# Side-chain replacements in a minibinder for an immunity protein

The target was the Immunity protein 45 domain-containing protein from Pseudomonadota.

Target sequence: MDTADLQPQIRADWQPLSQLVVPGLWRGTVLRITAAQWPYEPVVDLMCLESRVSDCGLSLIVCTGQKAGLTLIELPLEAKFQPDASSLSVEWLRANWGRWIYPECSVEQVLVIPQYPSNMCINHREAAASLDLQVE

Starting binder sequence: GELSLDEQVDALLEYMLKNPKVAKILEQMPESEIKEKLRYLIEKMGGDPSMYKHRMNYFLFKFQDLAAEAVQ

This is the structural model for those sequences.
Amino acid sequence: MDTADLQPQIRADWQPLSQLVVPGLWRGTVLRITAAQWPYEPVVDLMCLESRVSDCGLSLIVCTGQKAGLTLIELPLEAKFQPDASSLSVEWLRANWGRWIYPECSVEQVLVIPQYPSNMCINHREAAASLDLQVE
Amino acid sequence: GELSLDEQVDALLEYMLKNPKVAKILEQMPESEIKEKLRYLIEKMGGDPSMYKHRMNYFLFKFQDLAAEAVQ
């Protein structure tokens, strides 16, 4: 398996999990849940991280909303696409979404992006001017 | 044999109560209400003990939301 398939373009848009053609998703990949059964927000993002928990390897952390920072799940080792890489198997994720991740969201409603786009950067000059009103 | 749903609920509750911080949260609720909520979660995701350490934060997260609603 060519590892180049695990490094999509930086500008990649959100894609449905059900339509991905790549076999693995690197750490830092974001999964957007659109199910209404999350009691705090109608949409929440989960990020795939390297896990420091023995025998897991990968975890999903809540990135947005009231529960941001919560490690939602420590994934089993079988969720990895390659044993030596921090990549999540797309096939495993599709097959195990309801059992392991979040059954209240249909797997067909899950969106994926390989990373948050860098154009979310703060305009530091505008922010500094706003905070320091005496700057001329 | 296989564990019944009631046995799975009891096993998960026993696992959760071994953690003192979790036990303190659960003591704020009637046991029957705790078990009913655990039954719902197990029916959705399964109650296999091999999943407990992987899923514990999710269970606590969903359980605390349900518990808070019941208390109010």

All structures and effects of sequence changes described here were inferred by computation, not measured.

## p.Asp6Glu

The replacement p.Asp6Glu left computed binding about the same. It lengthened an acidic side chain in the binder's first helix, but neither version could be placed reliably on the target. The starting design remained the running best.

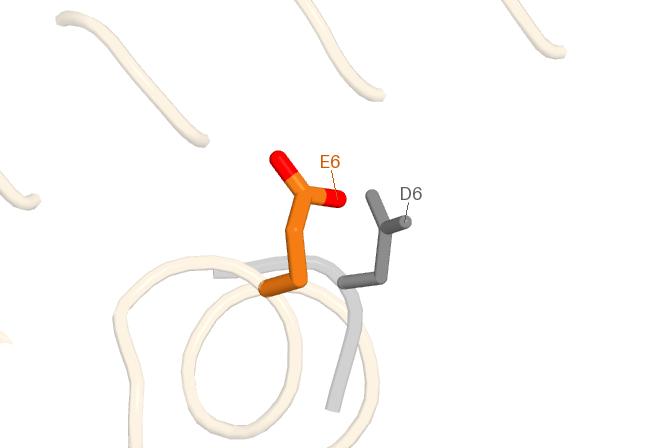
Binder p.Asp6Glu, with no target residue close enough to draw; close-ups show the old side chain in gray, the new one in orange and target residues in blue. Only one of the repeated predictions is pictured each time, with dashes for its possible hydrogen bonds; the text goes by what most predictions agree on, which may be fewer bonds.

## p.Lys44Gly and p.Met51Lys

Together, p.Lys44Gly and p.Met51Lys were predicted to destabilize the complex. The first removed a side chain from helix 3, and the second put a charge in place of a hydrophobic group in helix 4. With the binding mode uncertain before and after, contacts offered no explanation. Both were discarded.

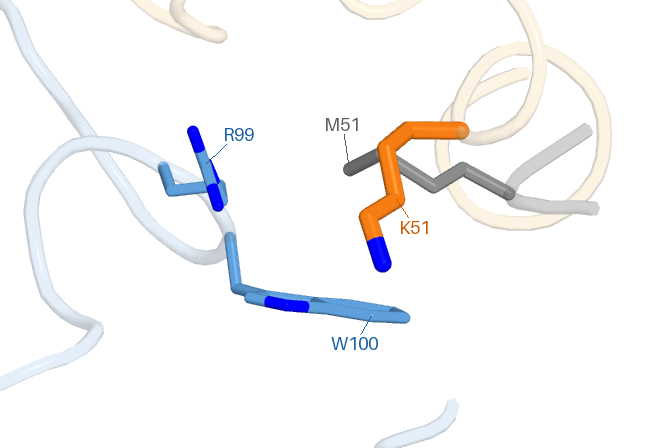
Binder p.Met51Lys beside target Arg99 and Trp100.

## p.Asn57Arg

The variant p.Asn57Arg was about level with the running best by the score. A long, positive side chain in helix 4 left the binder's placement unresolved, and it was not kept.

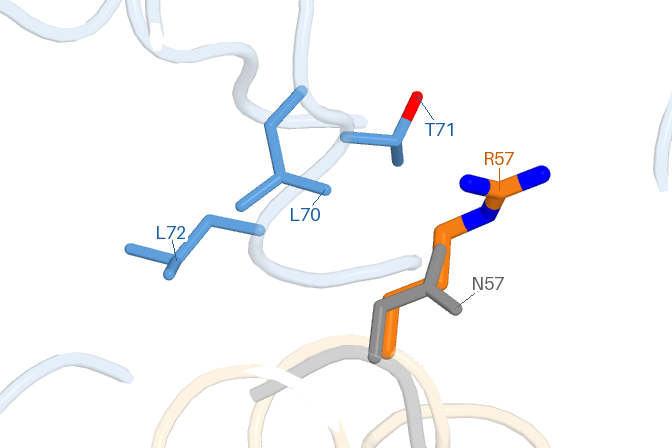
Binder p.Asn57Arg with target Leu70, Thr71 and Leu72.

## p.Asp48Glu

With p.Asp48Glu, computed binding went up. A well-defined complex emerged, in which Glu48, in a binder loop, formed a salt bridge with target Arg99. Glutamate carries the same charge as aspartate but is one methylene longer, so the extra reach probably let it meet the arginine. This variant became the running best.

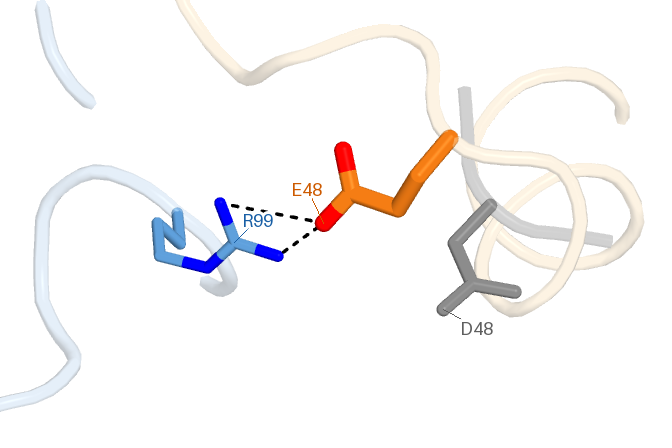
Binder p.Asp48Glu with target Arg99.

## p.Glu48Ala and p.Asp65Glu

The pair p.Glu48Ala and p.Asp65Glu was expected to reduce affinity. Alanine removed the carboxylate that had paired with target Arg99, whereas Asp65, in binder helix 4, had only grazed target Gln66. The binding mode became uncertain again. The missing salt bridge was the likelier cause, although the two effects were not separated. Neither replacement was retained.

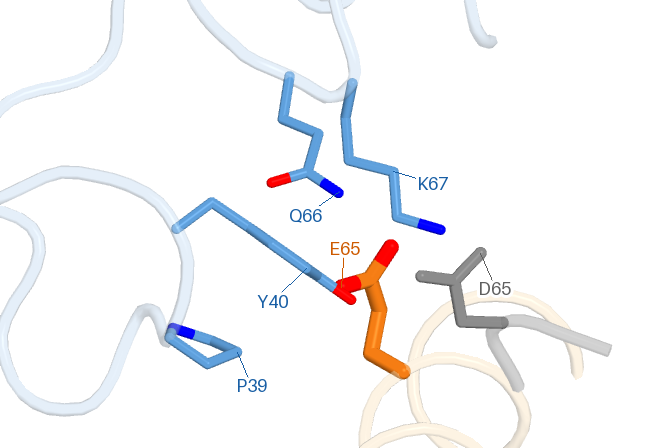
Binder p.Asp65Glu laid onto the earlier design's pose, with target Pro39, Tyr40, Gln66 and Lys67.

## p.Met45Lys

The replacement p.Met45Lys was predicted to stabilize the complex. In binder helix 3, methionine had rested against target Trp100 and Pro103. Lysine instead lay against target Glu104 and formed a salt bridge with it, using a flexible chain that offers both a nonpolar stem and a charged tip.

Other contacts changed too. Binder His54 gained a backbone-to-backbone hydrogen bond with target Glu74 and packing against Pro76, and binder Arg55 bonded to the backbone of target Trp100. Binder Tyr40 lost its hydrogen bond to target Glu104, while binder Lys44 and Phe61 left target Pro103 and Val62, respectively. The gain may therefore have reflected more than the new charge pair. Lys45 joined the running best.

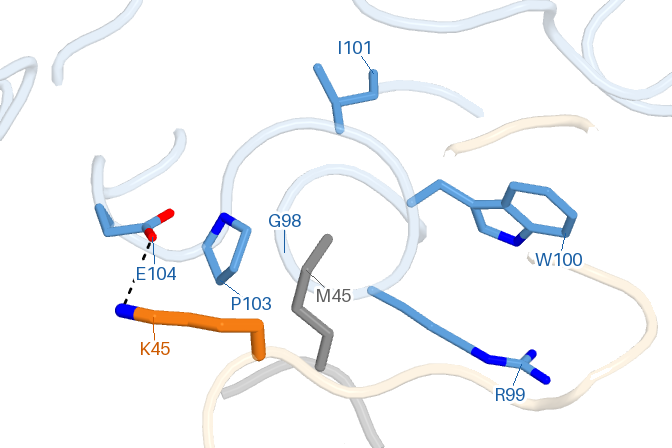
Binder p.Met45Lys with target Arg99, Trp100, Pro103 and Glu104.

## p.Lys45Arg and p.Tyr58Arg

Computed binding fell sharply with p.Lys45Arg and p.Tyr58Arg. Binder Lys45 had paired with target Glu104. Tyr58, in binder helix 4, had hydrogen-bonded to that glutamate and nestled against it and target Leu72, Tyr102 and Pro103. With two arginines, no reliable arrangement remained. Position 45 kept its charge, so losing the aromatic ring from a partly nonpolar site was a plausible, though unisolated, cause. The pair was dropped.

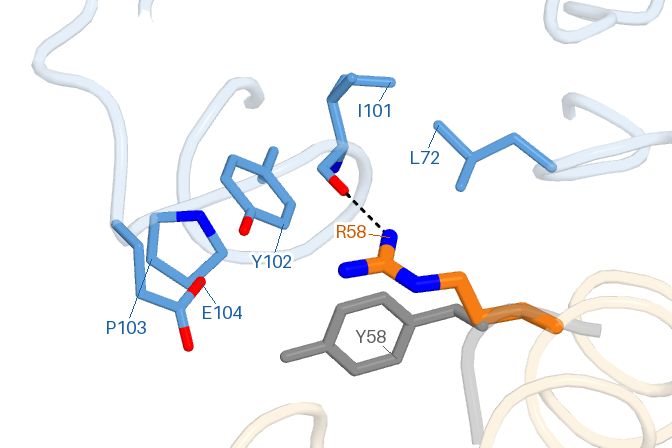
Binder p.Tyr58Arg with target Leu72, Tyr102, Pro103 and Glu104.

## p.Lys62Ile

The variant p.Lys62Ile was far inferior by the score. Lys62, in binder helix 4, had packed against target Tyr102, hydrogen-bonded to it and formed a salt bridge with target Glu104. Isoleucine is shorter and has no amino group to make either polar interaction, which probably explained why the complex lost definition. Lysine stayed.

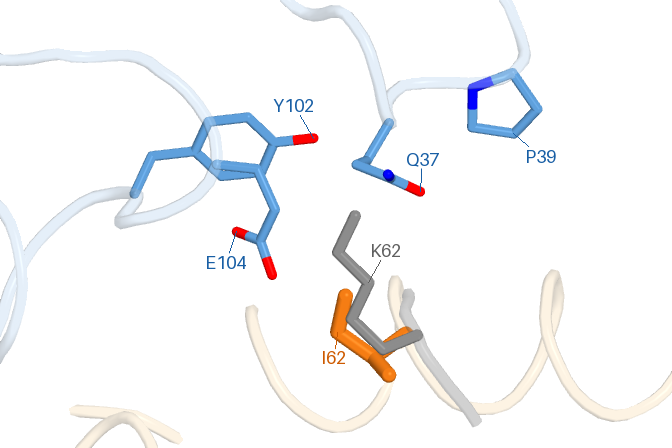
Binder p.Lys62Ile with target Gln37, Pro39, Tyr102 and Glu104.

## p.Tyr40Phe and p.Phe63His

The combination of p.Tyr40Phe and p.Phe63His was expected to enhance affinity. In the running best, binder Tyr40 in helix 3 had no stable contact, but Phe40 settled against target Pro103 and Glu104. Removing the hydroxyl may have let the ring sit more comfortably there. Position 63, in helix 4, made no persistent contact with either side chain.

The binder also shifted on the target. Its Lys44 returned to target Pro103, and its Lys45 traded the Glu104 salt bridge for hydrogen bonds with target Arg99, including one to that residue's backbone. A salt bridge from binder Lys53 to target Asp55 disappeared, as did the backbone bond from binder His54 to target Glu74. Neither replacement could be credited alone, and both were carried forward.

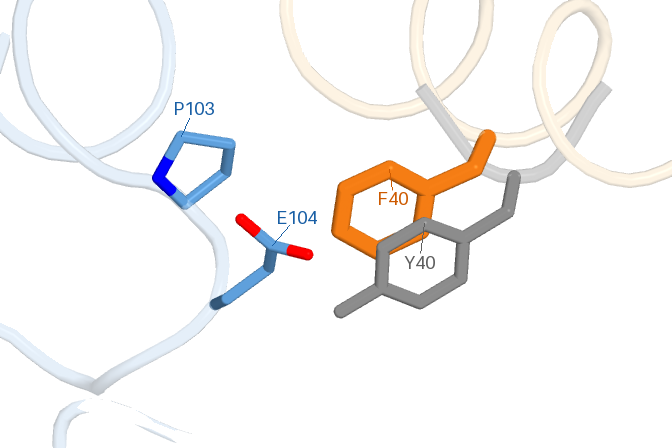
Binder p.Tyr40Phe with target Pro103 and Glu104, the old binder laid onto the new pose.

## p.Tyr58Met

On its own, p.Tyr58Met was predicted to destabilize the complex greatly. Binder Tyr58 had covered target Leu72, Tyr102 and Pro103 and hydrogen-bonded to Glu104. With methionine, the binder could no longer be positioned dependably. Like arginine before it, methionine lacked the phenolic ring, suggesting that this site favored a flat surface bearing a hydroxyl over a flexible chain. Tyr58 was retained.

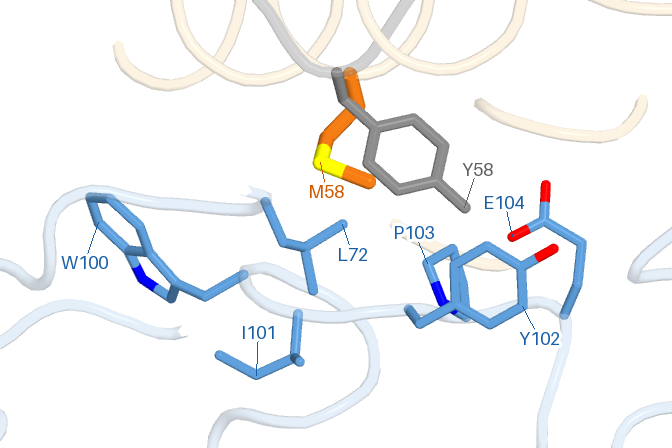
Binder p.Tyr58Met with target Leu72, Tyr102, Pro103 and Glu104.

## p.Gln28Leu

Computed binding hardly moved with p.Gln28Leu. Neither the amide nor the hydrophobic side chain engaged the target consistently from binder helix 2, and the running best stood.

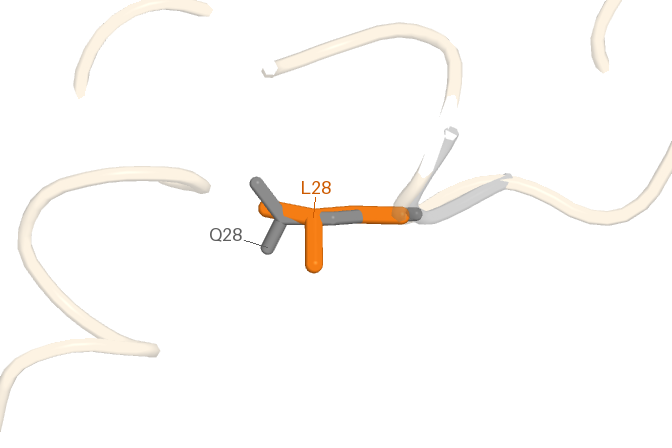
Binder p.Gln28Leu, with no target residue within drawing range.

## p.Leu66Ile

The replacement p.Leu66Ile was expected to leave affinity essentially unchanged. It exchanged hydrophobic isomers at a site in binder helix 4 where neither had a lasting target contact. It was not adopted.

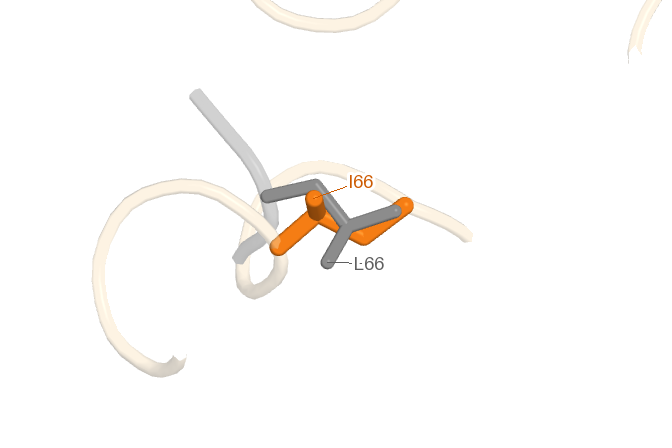
Binder p.Leu66Ile, with no target residue near enough to show.

## p.Phe40Ile

A large drop in computed binding followed p.Phe40Ile. Binder Phe40 had lain against target Pro103 and Glu104, whereas the isoleucine variant had no well-determined binding mode. Aromatic rings stack well on proline, and a shorter, branched side chain probably could not cover the same surface. Tyrosine had also supported a defined complex, consistent with a preference for a ring here. Phe40 stayed.

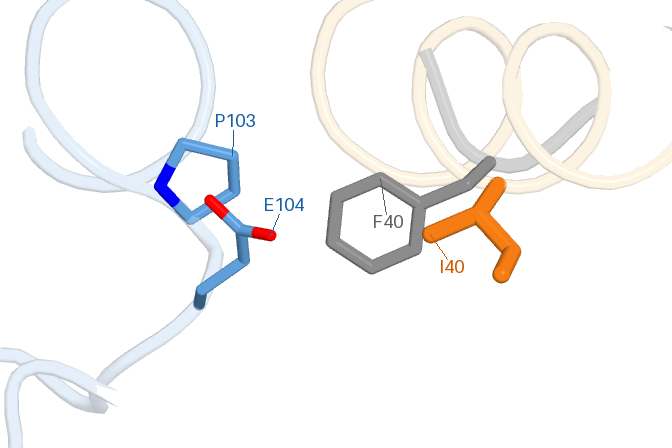
Binder p.Phe40Ile laid onto the earlier design's pose, with target Pro103 and Glu104.

## p.Arg55Ile and p.Val71Leu

The variant carrying p.Arg55Ile and p.Val71Leu was superior by the score. Both positions lay in binder helix 4. Arg55 had by then lost its bond to target Trp100, and neither position held a steady target contact before or after replacement. Contacts thus did not explain the gain, which could not be assigned to either change. Both entered the running best.

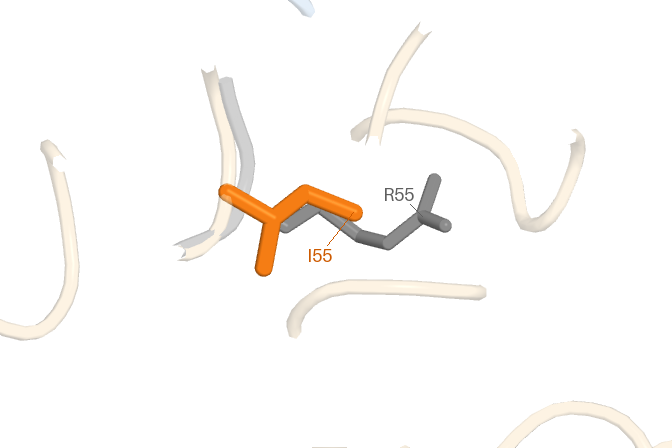
Binder p.Arg55Ile, with no target residue close enough to draw.

## p.Lys45Ile and p.Glu48Leu

Combining p.Lys45Ile with p.Glu48Leu was expected to reduce affinity severely. Binder Ile45 kept its main-chain hydrogen bond and packing with target Arg99. However, it lost lysine's side-chain bond to the Arg99 backbone and the contact with target Pro103. Binder Leu48 could not reproduce the salt bridge to Arg99 and found no stable partner. Nonpolar groups seemed to serve this charged spot poorly, though each one's share was unknown. Both were rejected.

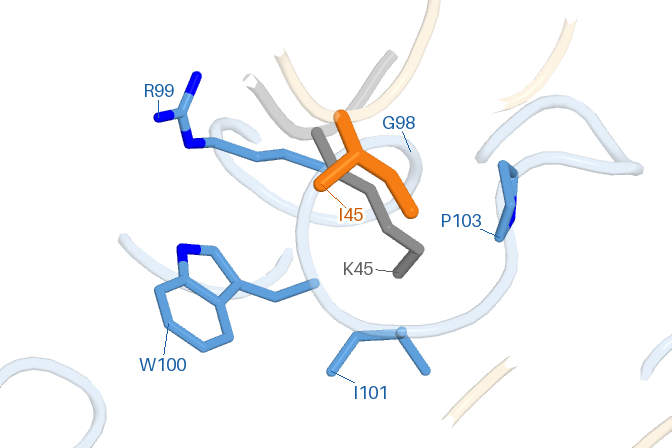
Binder p.Lys45Ile with target Gly98, Arg99, Trp100 and Pro103.

## p.Ser32Ala and p.Leu66Ile

Together, p.Ser32Ala and p.Leu66Ile had little effect on the predicted stability of the complex. These conservative changes in binder helices 3 and 4 neither made nor broke a regular target contact, and they were set aside.

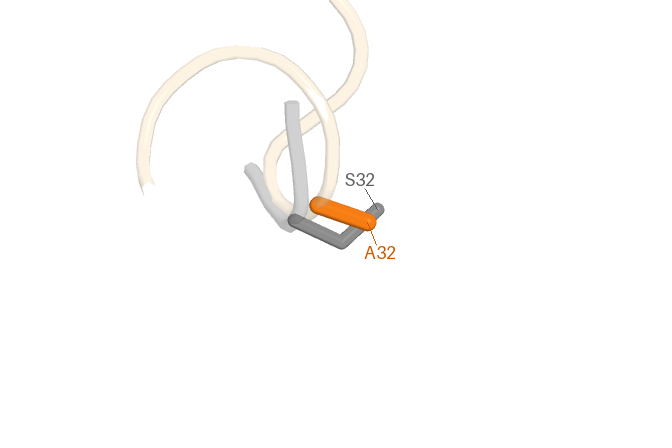
Binder p.Ser32Ala, with no target residue within drawing range.

## p.Glu2Ser

With p.Glu2Ser, computed binding held roughly steady. The replacement removed a negative charge from the binder's N-terminal loop, where neither residue reliably touched the target. It was not carried forward.

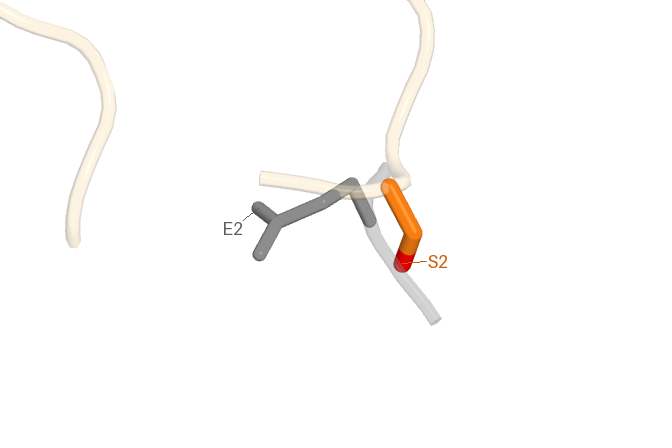
Binder p.Glu2Ser, with no target residue near enough to show.

## p.Leu17Lys

No clear change in affinity was expected from p.Leu17Lys. Although it swapped a hydrophobic side chain for a charged one, this site in binder helix 1 lacked a consistent target partner either way. Leu17 remained.

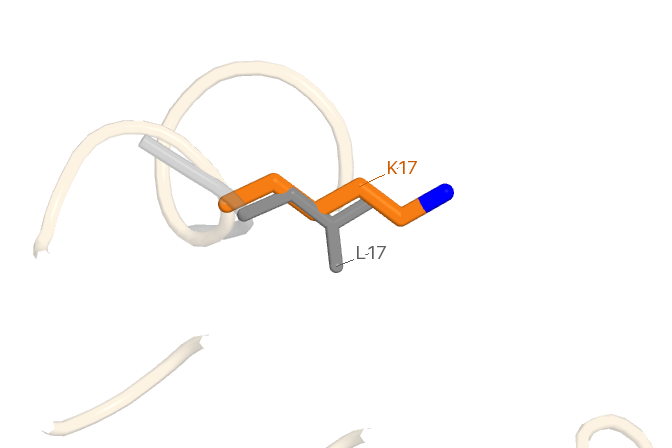
Binder p.Leu17Lys, with no target residue close enough to draw.

## p.Gln28Leu and p.Ser32Ala

The pairing of p.Gln28Leu and p.Ser32Ala was comparable to the running best by the score. As in the earlier variants containing them, these less polar residues in binder helices 2 and 3 formed no enduring target contacts. Neither was kept.

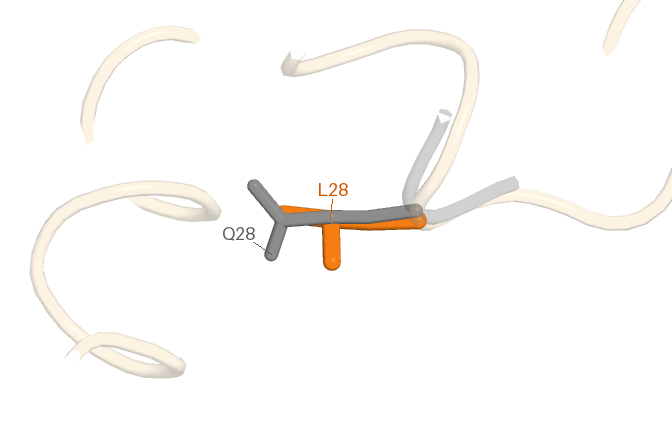
Binder p.Gln28Leu, with no target residue within drawing range.

## The resulting design

The best design overall carried p.Tyr40Phe, p.Met45Lys, p.Asp48Glu, p.Arg55Ile, p.Phe63His and p.Val71Leu. Its computed binding was far above that of the starting design, and its interface was predicted with confidence.

Final binder sequence: GELSLDEQVDALLEYMLKNPKVAKILEQMPESEIKEKLRFLIEKKGGEPSMYKHIMNYFLFKHQDLAAEALQ

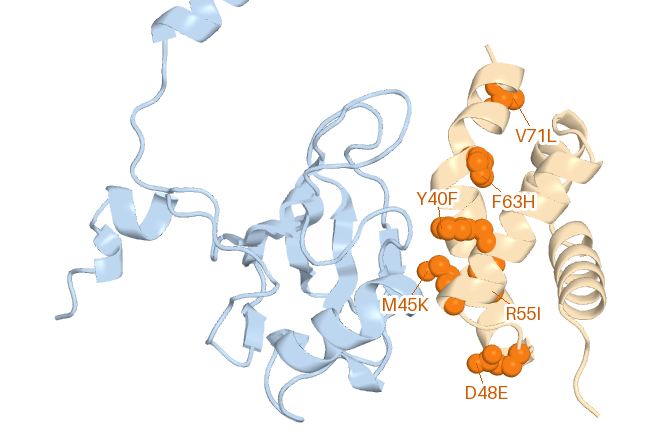
The whole final complex, with the target in pale blue, the binder in pale orange and side chains that differ from the start as orange spheres.

## What the predictions favored against this target

The predictions favored a binder that gripped the target's Arg99 to Glu104 segment with aromatic rings and long, charged side chains. Binder Phe40 and Tyr58 both covered target Pro103 and Glu104, with Tyr58 also packing on target Tyr102 and hydrogen-bonding to Glu104. Binder Glu48 supplied an acid long enough to pair with target Arg99, Lys45 bonded to that arginine's backbone, and Lys62 linked target Tyr102 and Glu104.

Other contacts completed the modelled interface, though their side-chain needs were not tested individually. Binder Lys44 lay on target Pro103, Met51 on target Arg99 and Trp100, and His54 on target Ile73 and Trp100, with a hydrogen bond to the Arg99 backbone. Binder Phe61 filled a largely hydrophobic patch of target Trp38, Val62, Lys67, Leu70, Thr71 and Leu72. Nearby, binder Gln64 touched target Leu70, and binder Asp65 hydrogen-bonded to target Tyr40.

Replacements at binder positions 2, 17, 28, 32 and 66, which lacked steady contacts, made little predicted difference, although the joint change at 55 and 71 showed that such sites could matter. The predictions argued against giving up the rings at binder positions 40 and 58, putting an aliphatic residue in place of Lys62, or stripping the charges from Lys45 and Glu48 together.